# Minibinder substitutions against a secretin N-terminal domain

The target is a bacterial secretin N-terminal domain-containing protein.

Target sequence: ATRTFALRYENAAALVAVLRPMISPDNPISANPGNNTLVITDYADNLDRIARVIASVDTPAGMDTDVVKLQQGTAVDVAAMVS

Starting minibinder sequence: GEEEIAARAEELAEEQRESLRELITENIDDPEVAEELIEKALTATDDIMEFFRENKGSLRFLRRQFRLHTVVMADLIEQANN

In silico complex, binder last:
């Protein structure tokens, strides 16, 4: 399936490289620069996972709500690592 | 200036590579899975740097992209362990 993701805060073109590790090597990911939208092709269950990651990262720069979700749902402390 | 920004960006990229390799090896027991994730992490780091060089971004922007890159890799580590 192919799905589009309109971003509110992050730059879609910049996120292509960031998200590519989540996508099968043969499947496309691209950005539409005019509307700041990612276009991703993969299986529906992987698109659901990618959507959750996109939602967690597409936040205002000064708000850290996604770090709380990642700590509850992940094995690593991302905030400690980047500071 | 511009040369200092480029030099600092390369330092940040090397720090990112080292950090992600350590993160993966500490959290993934299967060496084949770890190597696959490391390859993905290093390739994405290179791609992020290519975008940065072509777009002449700020160091603050680059640090943001590397932070998001770490979030994505942490998710892949979690999936690999579940």
């Amino acid at each position: 399936a192919t799905r589009t993701f309109a971003l509110r805060y992050e730059n879609a073109a910049a996120l292509v490289a960031v998200l590519r590790p989540m996508i099968s090597p043969d499947n496309p990911i691209s950005a539409n620069p005019g509307n700041n939208t990612l276009v991703i092709t993969d299986y529906a269950d992987n698109l659901d996972r990618i959507a959750r990651v996109i939602a967690s990262v597409d936040t205002p720069a000064g708000m850290d709500t996604d770090v709380v979700k990642l700590q509850q749902g992940t094995a690593v402390d991302v905030a400690a690592m980047v500071s | 200036g511009e040369e200092e920004i480029a030099a600092r960006a390369e330092e940040l990229a090397e720090e990112q590579r080292e950090s992600l390799r350590e993160l993966i090896t500490e959290n993934i027991d299967d060496p084949e899975v770890a190597e696959e994730l490391i390859e993905k992490a290093l390739t994405a780091t290179d791609d992020i740097m290519e975008f940065f060089r072509e777009n002449k971004g700020s160091l603050r922007f680059l640090r943001r992209q590397f932070r998001l890159h770490t979030v994505v890799m942490a998710d892949l580590i979690e999936q690999a362990n579940n």

All structures here are computer models, and every effect on binding is predicted from them rather than measured.

## The face of binder helix 3

Round 1 combines p.Gln65Arg, p.Val72Ile and p.Leu76Met, giving a far poorer predicted binder than the starting design, our first baseline. Arg65 settles against target Ala14, and the larger Ile72 adds target Leu19 and Val53 to its neighbours. However, Met76 loses target Met22, and binder Phe61 leaves target Ala14 as the binder shifts. New contacts may come at the expense of the overall fit.

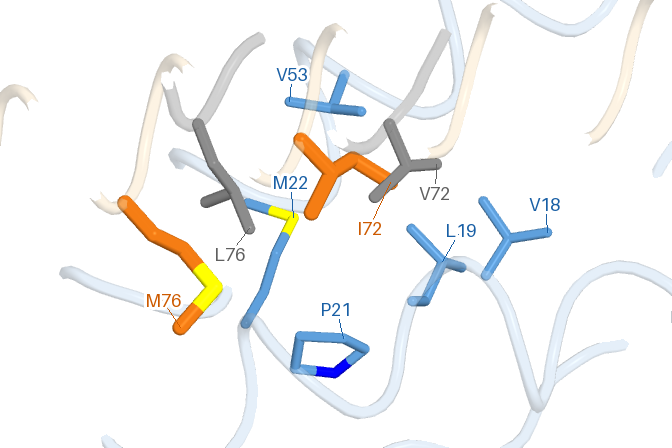
Substitutions p.Val72Ile and p.Leu76Met beside target Val18, Leu19, Pro21, Met22 and Val53, with old side chains gray, new ones orange and target residues blue. The close-ups each come from a single predicted structure, whose polar contacts are dashed; the description keeps to bonds found in a majority of the models.

In round 2, p.Leu68Tyr, p.Glu78Thr and p.Gln79Met are predicted to be harmless but no improvement, so the baseline stays. Tyr68 keeps leucine's contacts with target Glu10 and Val57, adds Leu15, and hydrogen-bonds to Glu10 and the Val57 backbone. Met79 lies against target Arg49 as glutamine does, while position 78 remains unengaged. The new hydrogen bonds may merely repay the cost of shedding water.

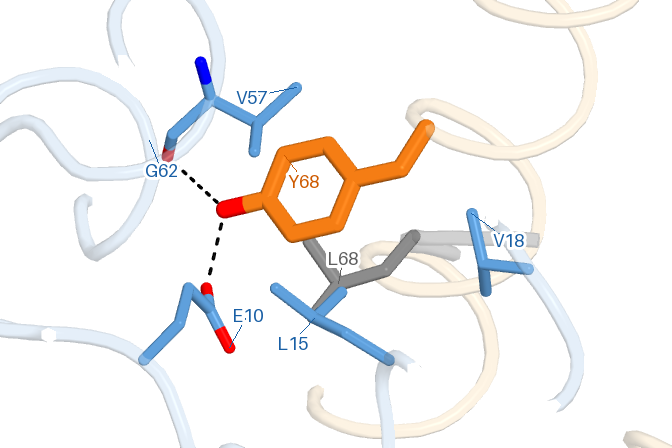
Substitution p.Leu68Tyr among target Glu10, Leu15, Val18 and Val57.

## Helix 2 and the neighbouring rim

Round 3 tries p.Phe51Ala, p.Leu76Val and p.Glu78Met, a set predicted to be harmful. Phe51, on helix 2, covers target Ala13 and Ala14, which alanine cannot reach, and binder Ile48 also slips off target Ala17. Val76 retains target Pro21 and Met22, and Met78 makes no lasting contact. Uncovering the small nonpolar alanines is a plausible cost.

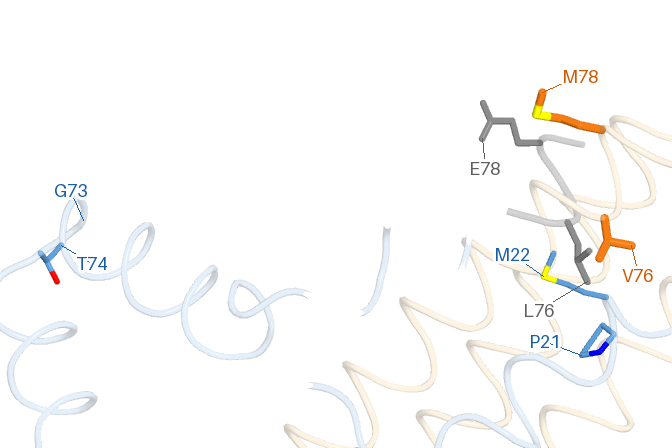
Substitutions p.Leu76Val and p.Glu78Met with target Pro21, Met22, Gly73 and Thr74.

Round 4, with p.Lys40Leu, p.Arg67Trp and p.Gln79Val, yields a poorer predicted binder. Lysine's long side chain rests on target Pro21, whereas Leu40 only grazes it. Trp67 finds no steady partner, and Val79 still meets target Arg49. The added hydrophobicity apparently buys no new packing.

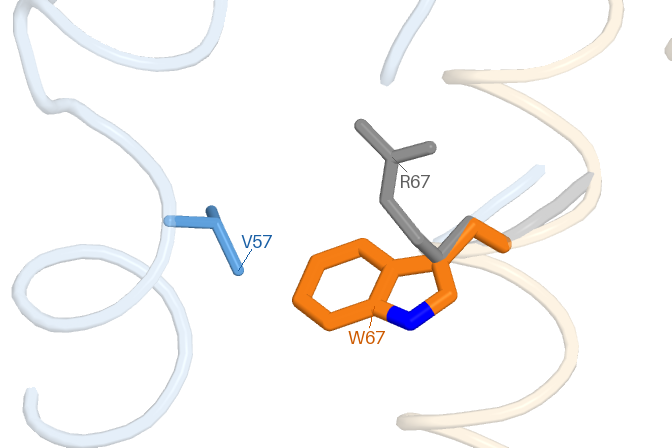
Substitution p.Arg67Trp near target Val57, with the old binder overlaid on the new pose.

The round 5 pair, p.Ala44Gly and p.Asp47Asn, is predicted to be very harmful. Glycine removes the methyl group that touches target Pro21, while position 47 skims target Ala17 either way. Glycine also tends to destabilize helices, so both packing and helix 2 itself may suffer.

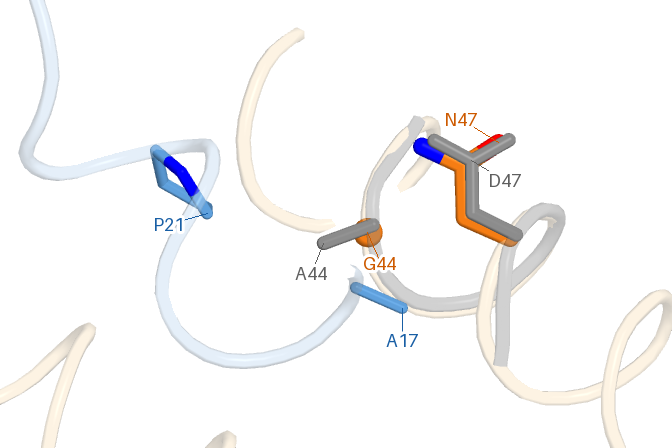
Substitutions p.Ala44Gly and p.Asp47Asn beside target Ala17 and Pro21.

## Around target Glu10 and Val57

Round 6 introduces p.Arg64Met and p.Ala74Lys, and the result is a much poorer predicted binder. In the baseline, Arg64 on helix 3 forms a salt bridge with target Glu10 and a hydrogen bond to the target's Val57 backbone; Ala74 has no steady contact. Methionine's side chain cannot replace either bond. The variant's placement is too uncertain to interpret its contacts.

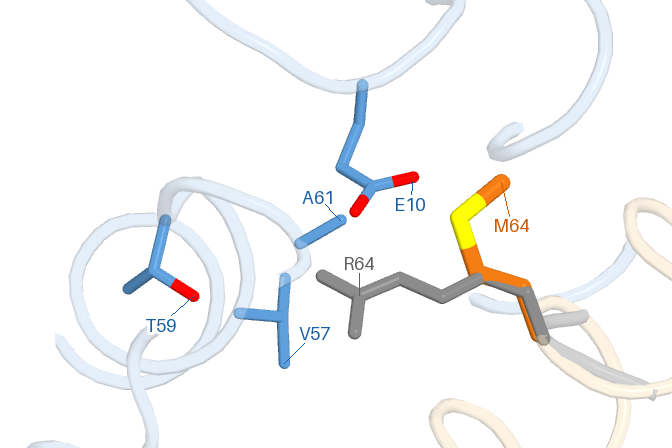
Substitution p.Arg64Met near target Glu10, Val57, Thr59 and Ala61, with the variant overlaid on the earlier design's pose.

In round 7, p.Leu68Ile with p.Ala74Lys is predicted to be helpful, and both enter the baseline. Ile68 keeps target Glu10 and Val57 and also reaches Leu15 and Val18, although binder Val72 gives up Val18. Isoleucine's branching may suit this largely nonpolar patch. Lys74 stays off the interface, and its presence here points to the loss of Arg64 as the likelier problem in round 6.

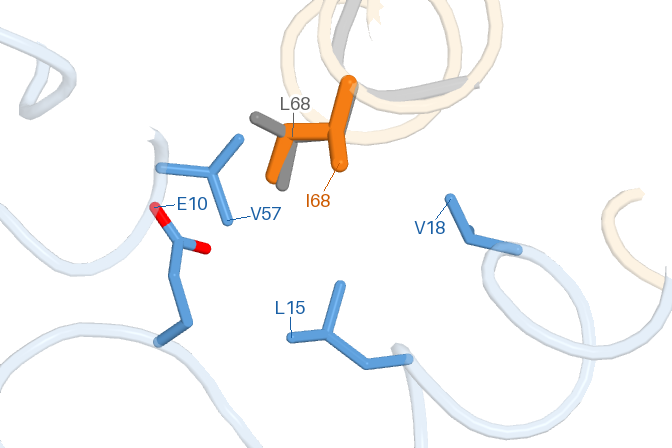
Substitution p.Leu68Ile among target Glu10, Leu15, Val18 and Val57, with the old binder overlaid on the new pose.

Round 8 pairs p.Arg64Leu with p.Leu76Val, making a far poorer predicted binder. Baseline Arg64 now bonds to target Glu10 and the Gly62 backbone, whereas Leu64 only brushes this region. Binder Ile68 loses target Glu10 too. Val76 touches target Met22 as well as Pro21, so the missing charge at 64 is the stronger suspect.

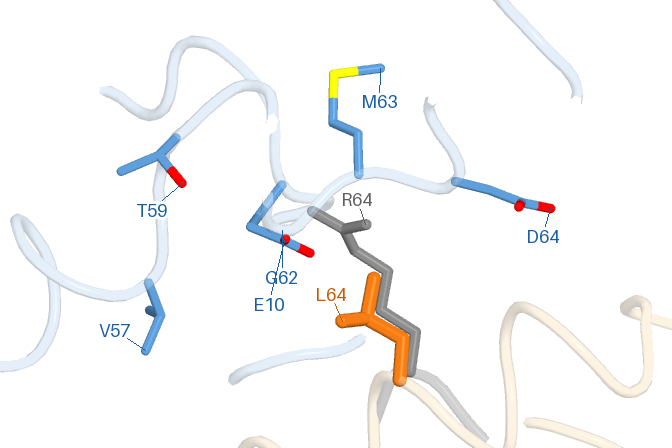
Substitution p.Arg64Leu near target Glu10, Gly62, Met63 and Asp64.

## Target Pro21, Met22 and their surroundings

Round 9 brings p.Phe51Ile, p.Asp75Gln and p.Leu76Trp, together predicted to be strongly harmful. Ile51 keeps target Ala14 but loses Ala13. Gln75 trades a salt bridge with target Arg49 for a hydrogen bond to Ser56, and bulky Trp76 moves from target Pro21 to Met22 and Arg49. Binder Ile68 also loses target Leu15 and Val18, so the blame cannot be assigned to one site.

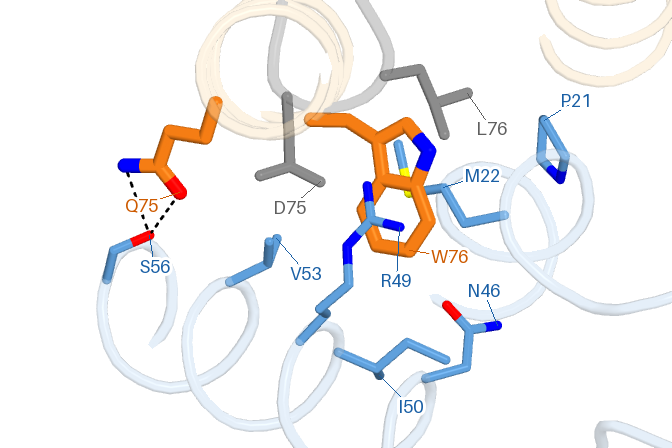
Substitutions p.Leu76Trp and p.Asp75Gln with target Pro21, Met22, Arg49, Val53 and Ser56.

With p.Asp47Tyr, p.Ser58Met and p.Met73Leu, round 10 produces a much poorer predicted binder. Tyr47 gains packing against target Ala17 and Arg20, but Leu73 misses target Pro21, which methionine reaches. Loop position 58 remains unengaged. The contacts alone do not explain so large a drop.

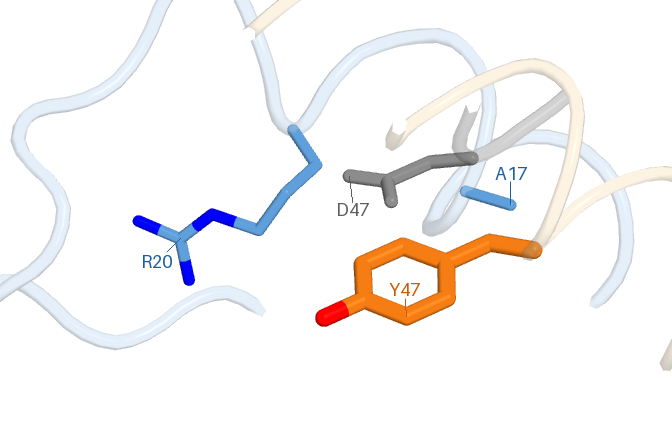
Substitution p.Asp47Tyr beside target Ala17 and Arg20.

Round 11 tests p.Leu59Met and p.Leu76Phe, which are predicted to be very harmful. Position 59 has no steady target contact before or after. Like tryptophan, Phe76 leaves target Pro21 for Met22 and Arg49, suggesting that an aromatic ring does not fit where leucine sits.

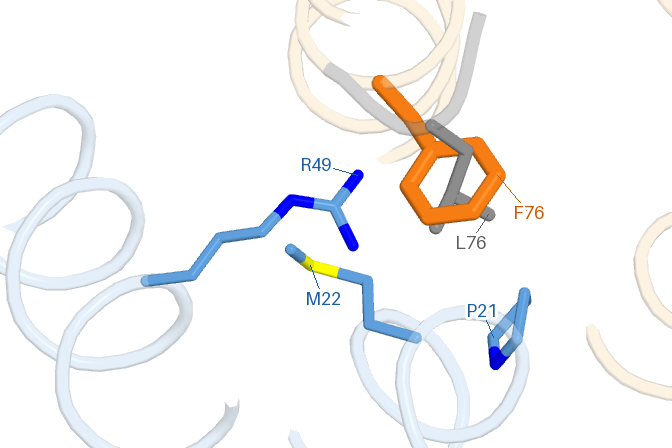
Substitution p.Leu76Phe with target Pro21, Met22 and Arg49.

The round 12 substitutions, p.Ile5Thr and p.Ile48Phe, are predicted to be essentially neutral and are not kept. Position 5, on helix 1, is off the interface. Phe48 gives up target Val18 and only skims Ala14 and Ala17. Binder His69 picks up target Val18 and binder Gln65 hydrogen-bonds to target Glu10, which may compensate.

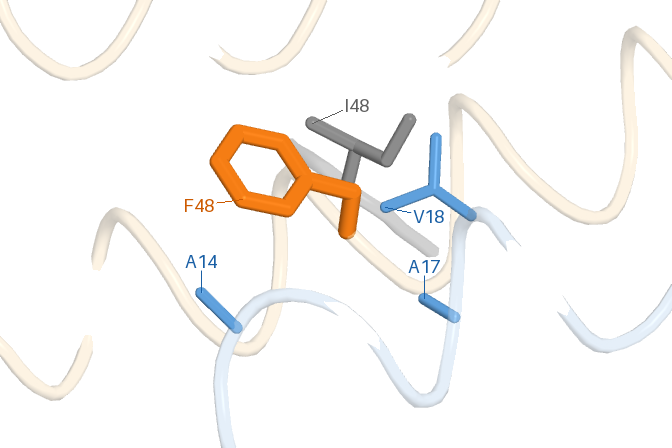
Substitution p.Ile48Phe near target Ala14, Ala17 and Val18.

Round 13 joins p.Leu76Phe to p.Gln79His and gives a far poorer predicted binder. Phe76 again abandons target Pro21 for Met22. His79 still touches target Arg49 but lacks glutamine's hydrogen bond to it. Seeing Phe76 fare badly with different companions strengthens the case against that ring.

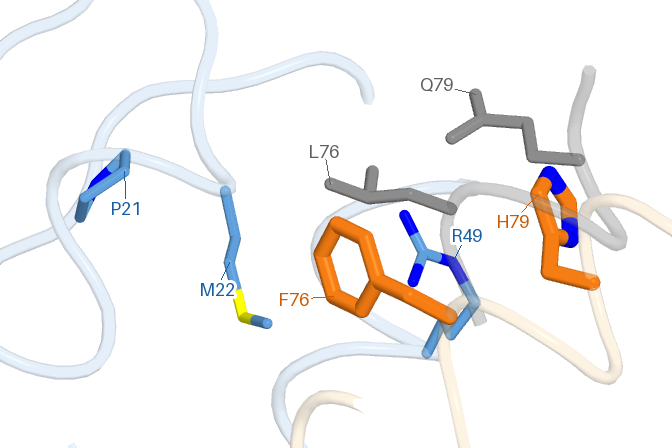
Substitutions p.Leu76Phe and p.Gln79His with target Pro21, Met22 and Arg49.

In round 14, p.Arg64Ser, p.His69Trp and p.Gln79Asp are predicted to be severely harmful. Short, uncharged Ser64 loses the salt bridge to target Glu10. Trp69 reaches target Pro21 while binder Met73 loses it, and Asp79 touches target Arg49 without forming a salt bridge. The result again fits a need for arginine at 64.

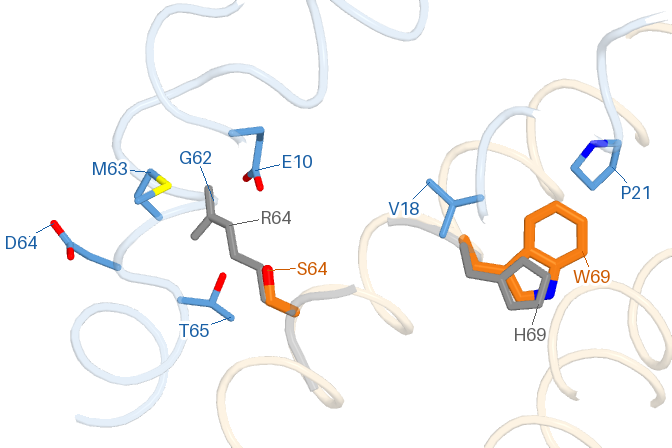
Substitutions p.Arg64Ser and p.His69Trp with target Glu10, Val18, Pro21 and Gly62.

Round 15 combines p.Glu2Pro, p.Ala44Thr and p.Lys56Arg into a better predicted binder, which becomes the baseline. Only position 44 contacts the target, resting on Pro21 before and after. Threonine may fill that space more fully than alanine, the opposite of glycine's effect. Yet binder Met73 loses target Pro21, and the contacts give no clear reason for the gain.

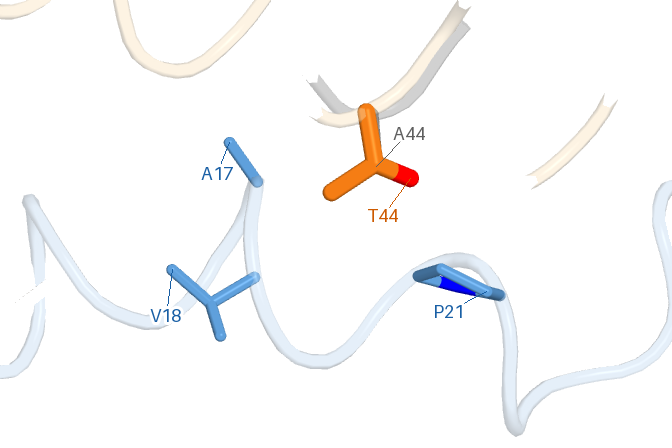
Substitution p.Ala44Thr beside target Ala17, Val18 and Pro21.

For round 16, p.Val72Met and p.Leu76Gln are predicted to be highly harmful. Met72 extends beyond target Met22 to Leu19 and Val53. Gln76 stays on target Pro21 and hydrogen-bonds to its backbone, but brings a polar amide to a nonpolar patch. As in round 1, a larger residue at 72 accompanies a shifted binder, and here binder Lys40 loses target Pro21.

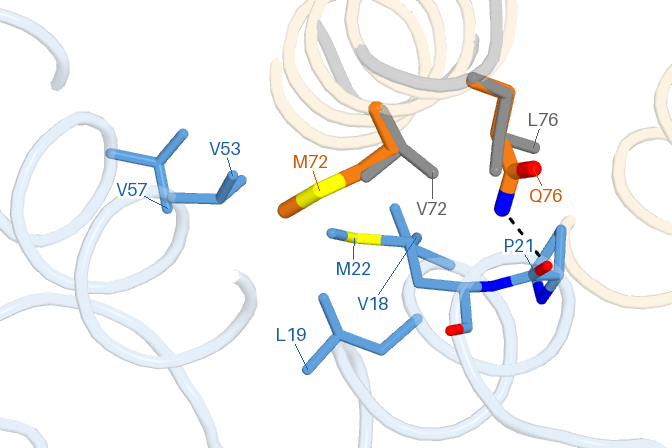
Substitutions p.Val72Met and p.Leu76Gln among target Leu19, Pro21, Met22 and Val53, with the old binder overlaid on the new pose.

## Target Glu10 to Ala14 and the facing binder loop

Round 17 makes p.Gln65Glu, p.Ile68Tyr and p.Gln79Asn, leaving a much poorer predicted binder. Glu65 places a negative charge near target Glu10, probably causing repulsion. Tyr68 forms the hydrogen bonds seen in round 2 but lacks isoleucine's contact with target Val18. The shorter Asn79 hardly reaches target Arg49.

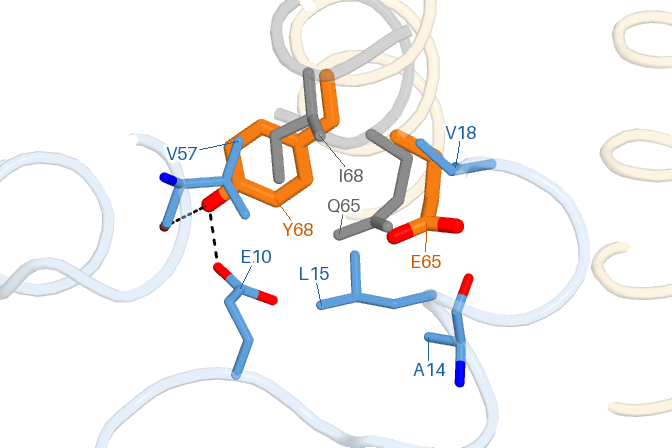
Substitutions p.Ile68Tyr and p.Gln65Glu with target Glu10, Ala14, Leu15, Val18 and Val57.

Round 18's p.Phe51Gly and p.Arg60His are predicted to be harmful. Glycine, like alanine before it, cannot cover target Ala13 and Ala14. His60 loses arginine's salt bridge with target Asp66. Either loss could contribute.

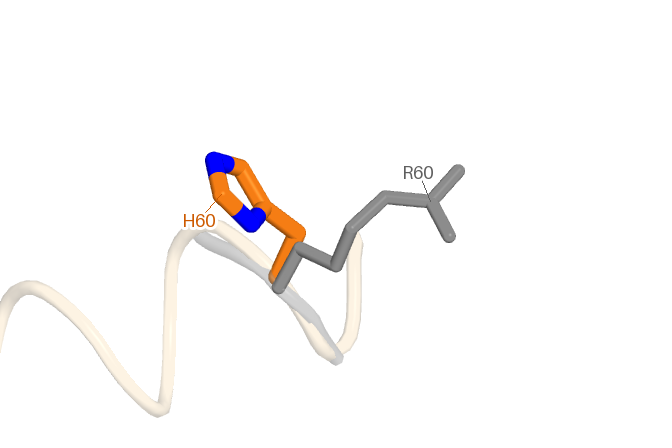
Substitution p.Arg60His, with the old binder overlaid on the new pose and no target residue close enough to draw.

In round 19, p.Gly57Arg, p.Arg60Lys and p.Arg67Gln are predicted to be helpful, and all are kept. Arg57, in the binder's loop, grazes target Asn11, while Lys60 and Gln67 have no steady target contact. Binder Phe61 gains target Asn11, and binder Arg64 regains its hydrogen bond to the target's Val57 backbone, perhaps reflecting better seating. The salt bridge to target Asp66 disappears here too, which makes losing Phe51 the likelier cost in round 18.

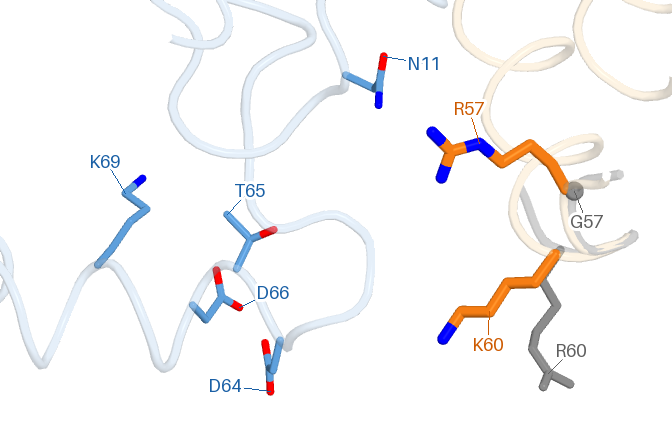
Substitutions p.Arg60Lys and p.Gly57Arg with target Asn11, Asp64, Thr65, Asp66 and Lys69.

## The interface as a whole

The round 19 design is the best overall, a far better predicted binder than the start, with a confidently modelled interface. It carries p.Glu2Pro, p.Ala44Thr, p.Lys56Arg, p.Gly57Arg, p.Arg60Lys, p.Arg67Gln, p.Leu68Ile and p.Ala74Lys.

Final sequence: GPEEIAARAEELAEEQRESLRELITENIDDPEVAEELIEKALTTTDDIMEFFRENRRSLKFLRRQFQIHTVVMKDLIEQANN

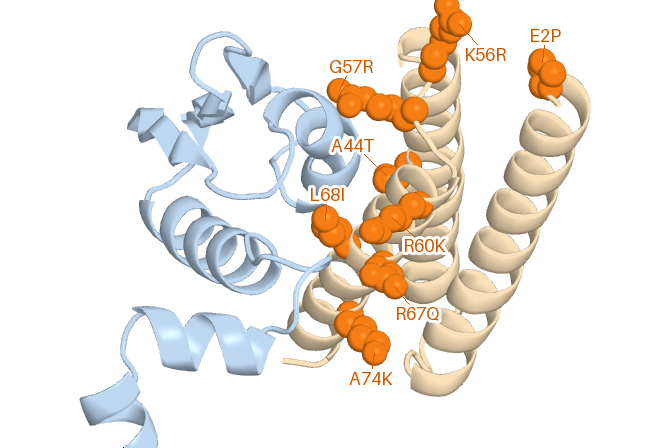
The final complex, with the target pale blue, the binder pale orange and side chains that differ from the start as orange spheres.

The predictions favor a close-fitting nonpolar centre with charged partners at either end, though substitutions always come in groups, so individual preferences are inferences. In the centre, they favor binder Ile68 against target Leu15, Val18 and Val57, and a compact Val72 against target Met22. Binder Ile48 and Val71 add packing on target Val18 and Val57, respectively. Target Pro21 is best served by the binder's long Lys40, small Thr44 and aliphatic Leu76, while target Ala13 and Ala14 suit the broad ring of binder Phe51, with Phe61 alongside.

At one end, the models favor binder Arg64, bonding to target Glu10 and nearby backbone. At the other, they favor binder Asp75 and Gln79 beside target Arg49. They disfavor designs with an uncharged residue at binder position 64, an acid at 65, glycine at 44, a smaller side chain at 51, extra bulk at 72, or a replacement for leucine at 76, whether aromatic, polar or aliphatic.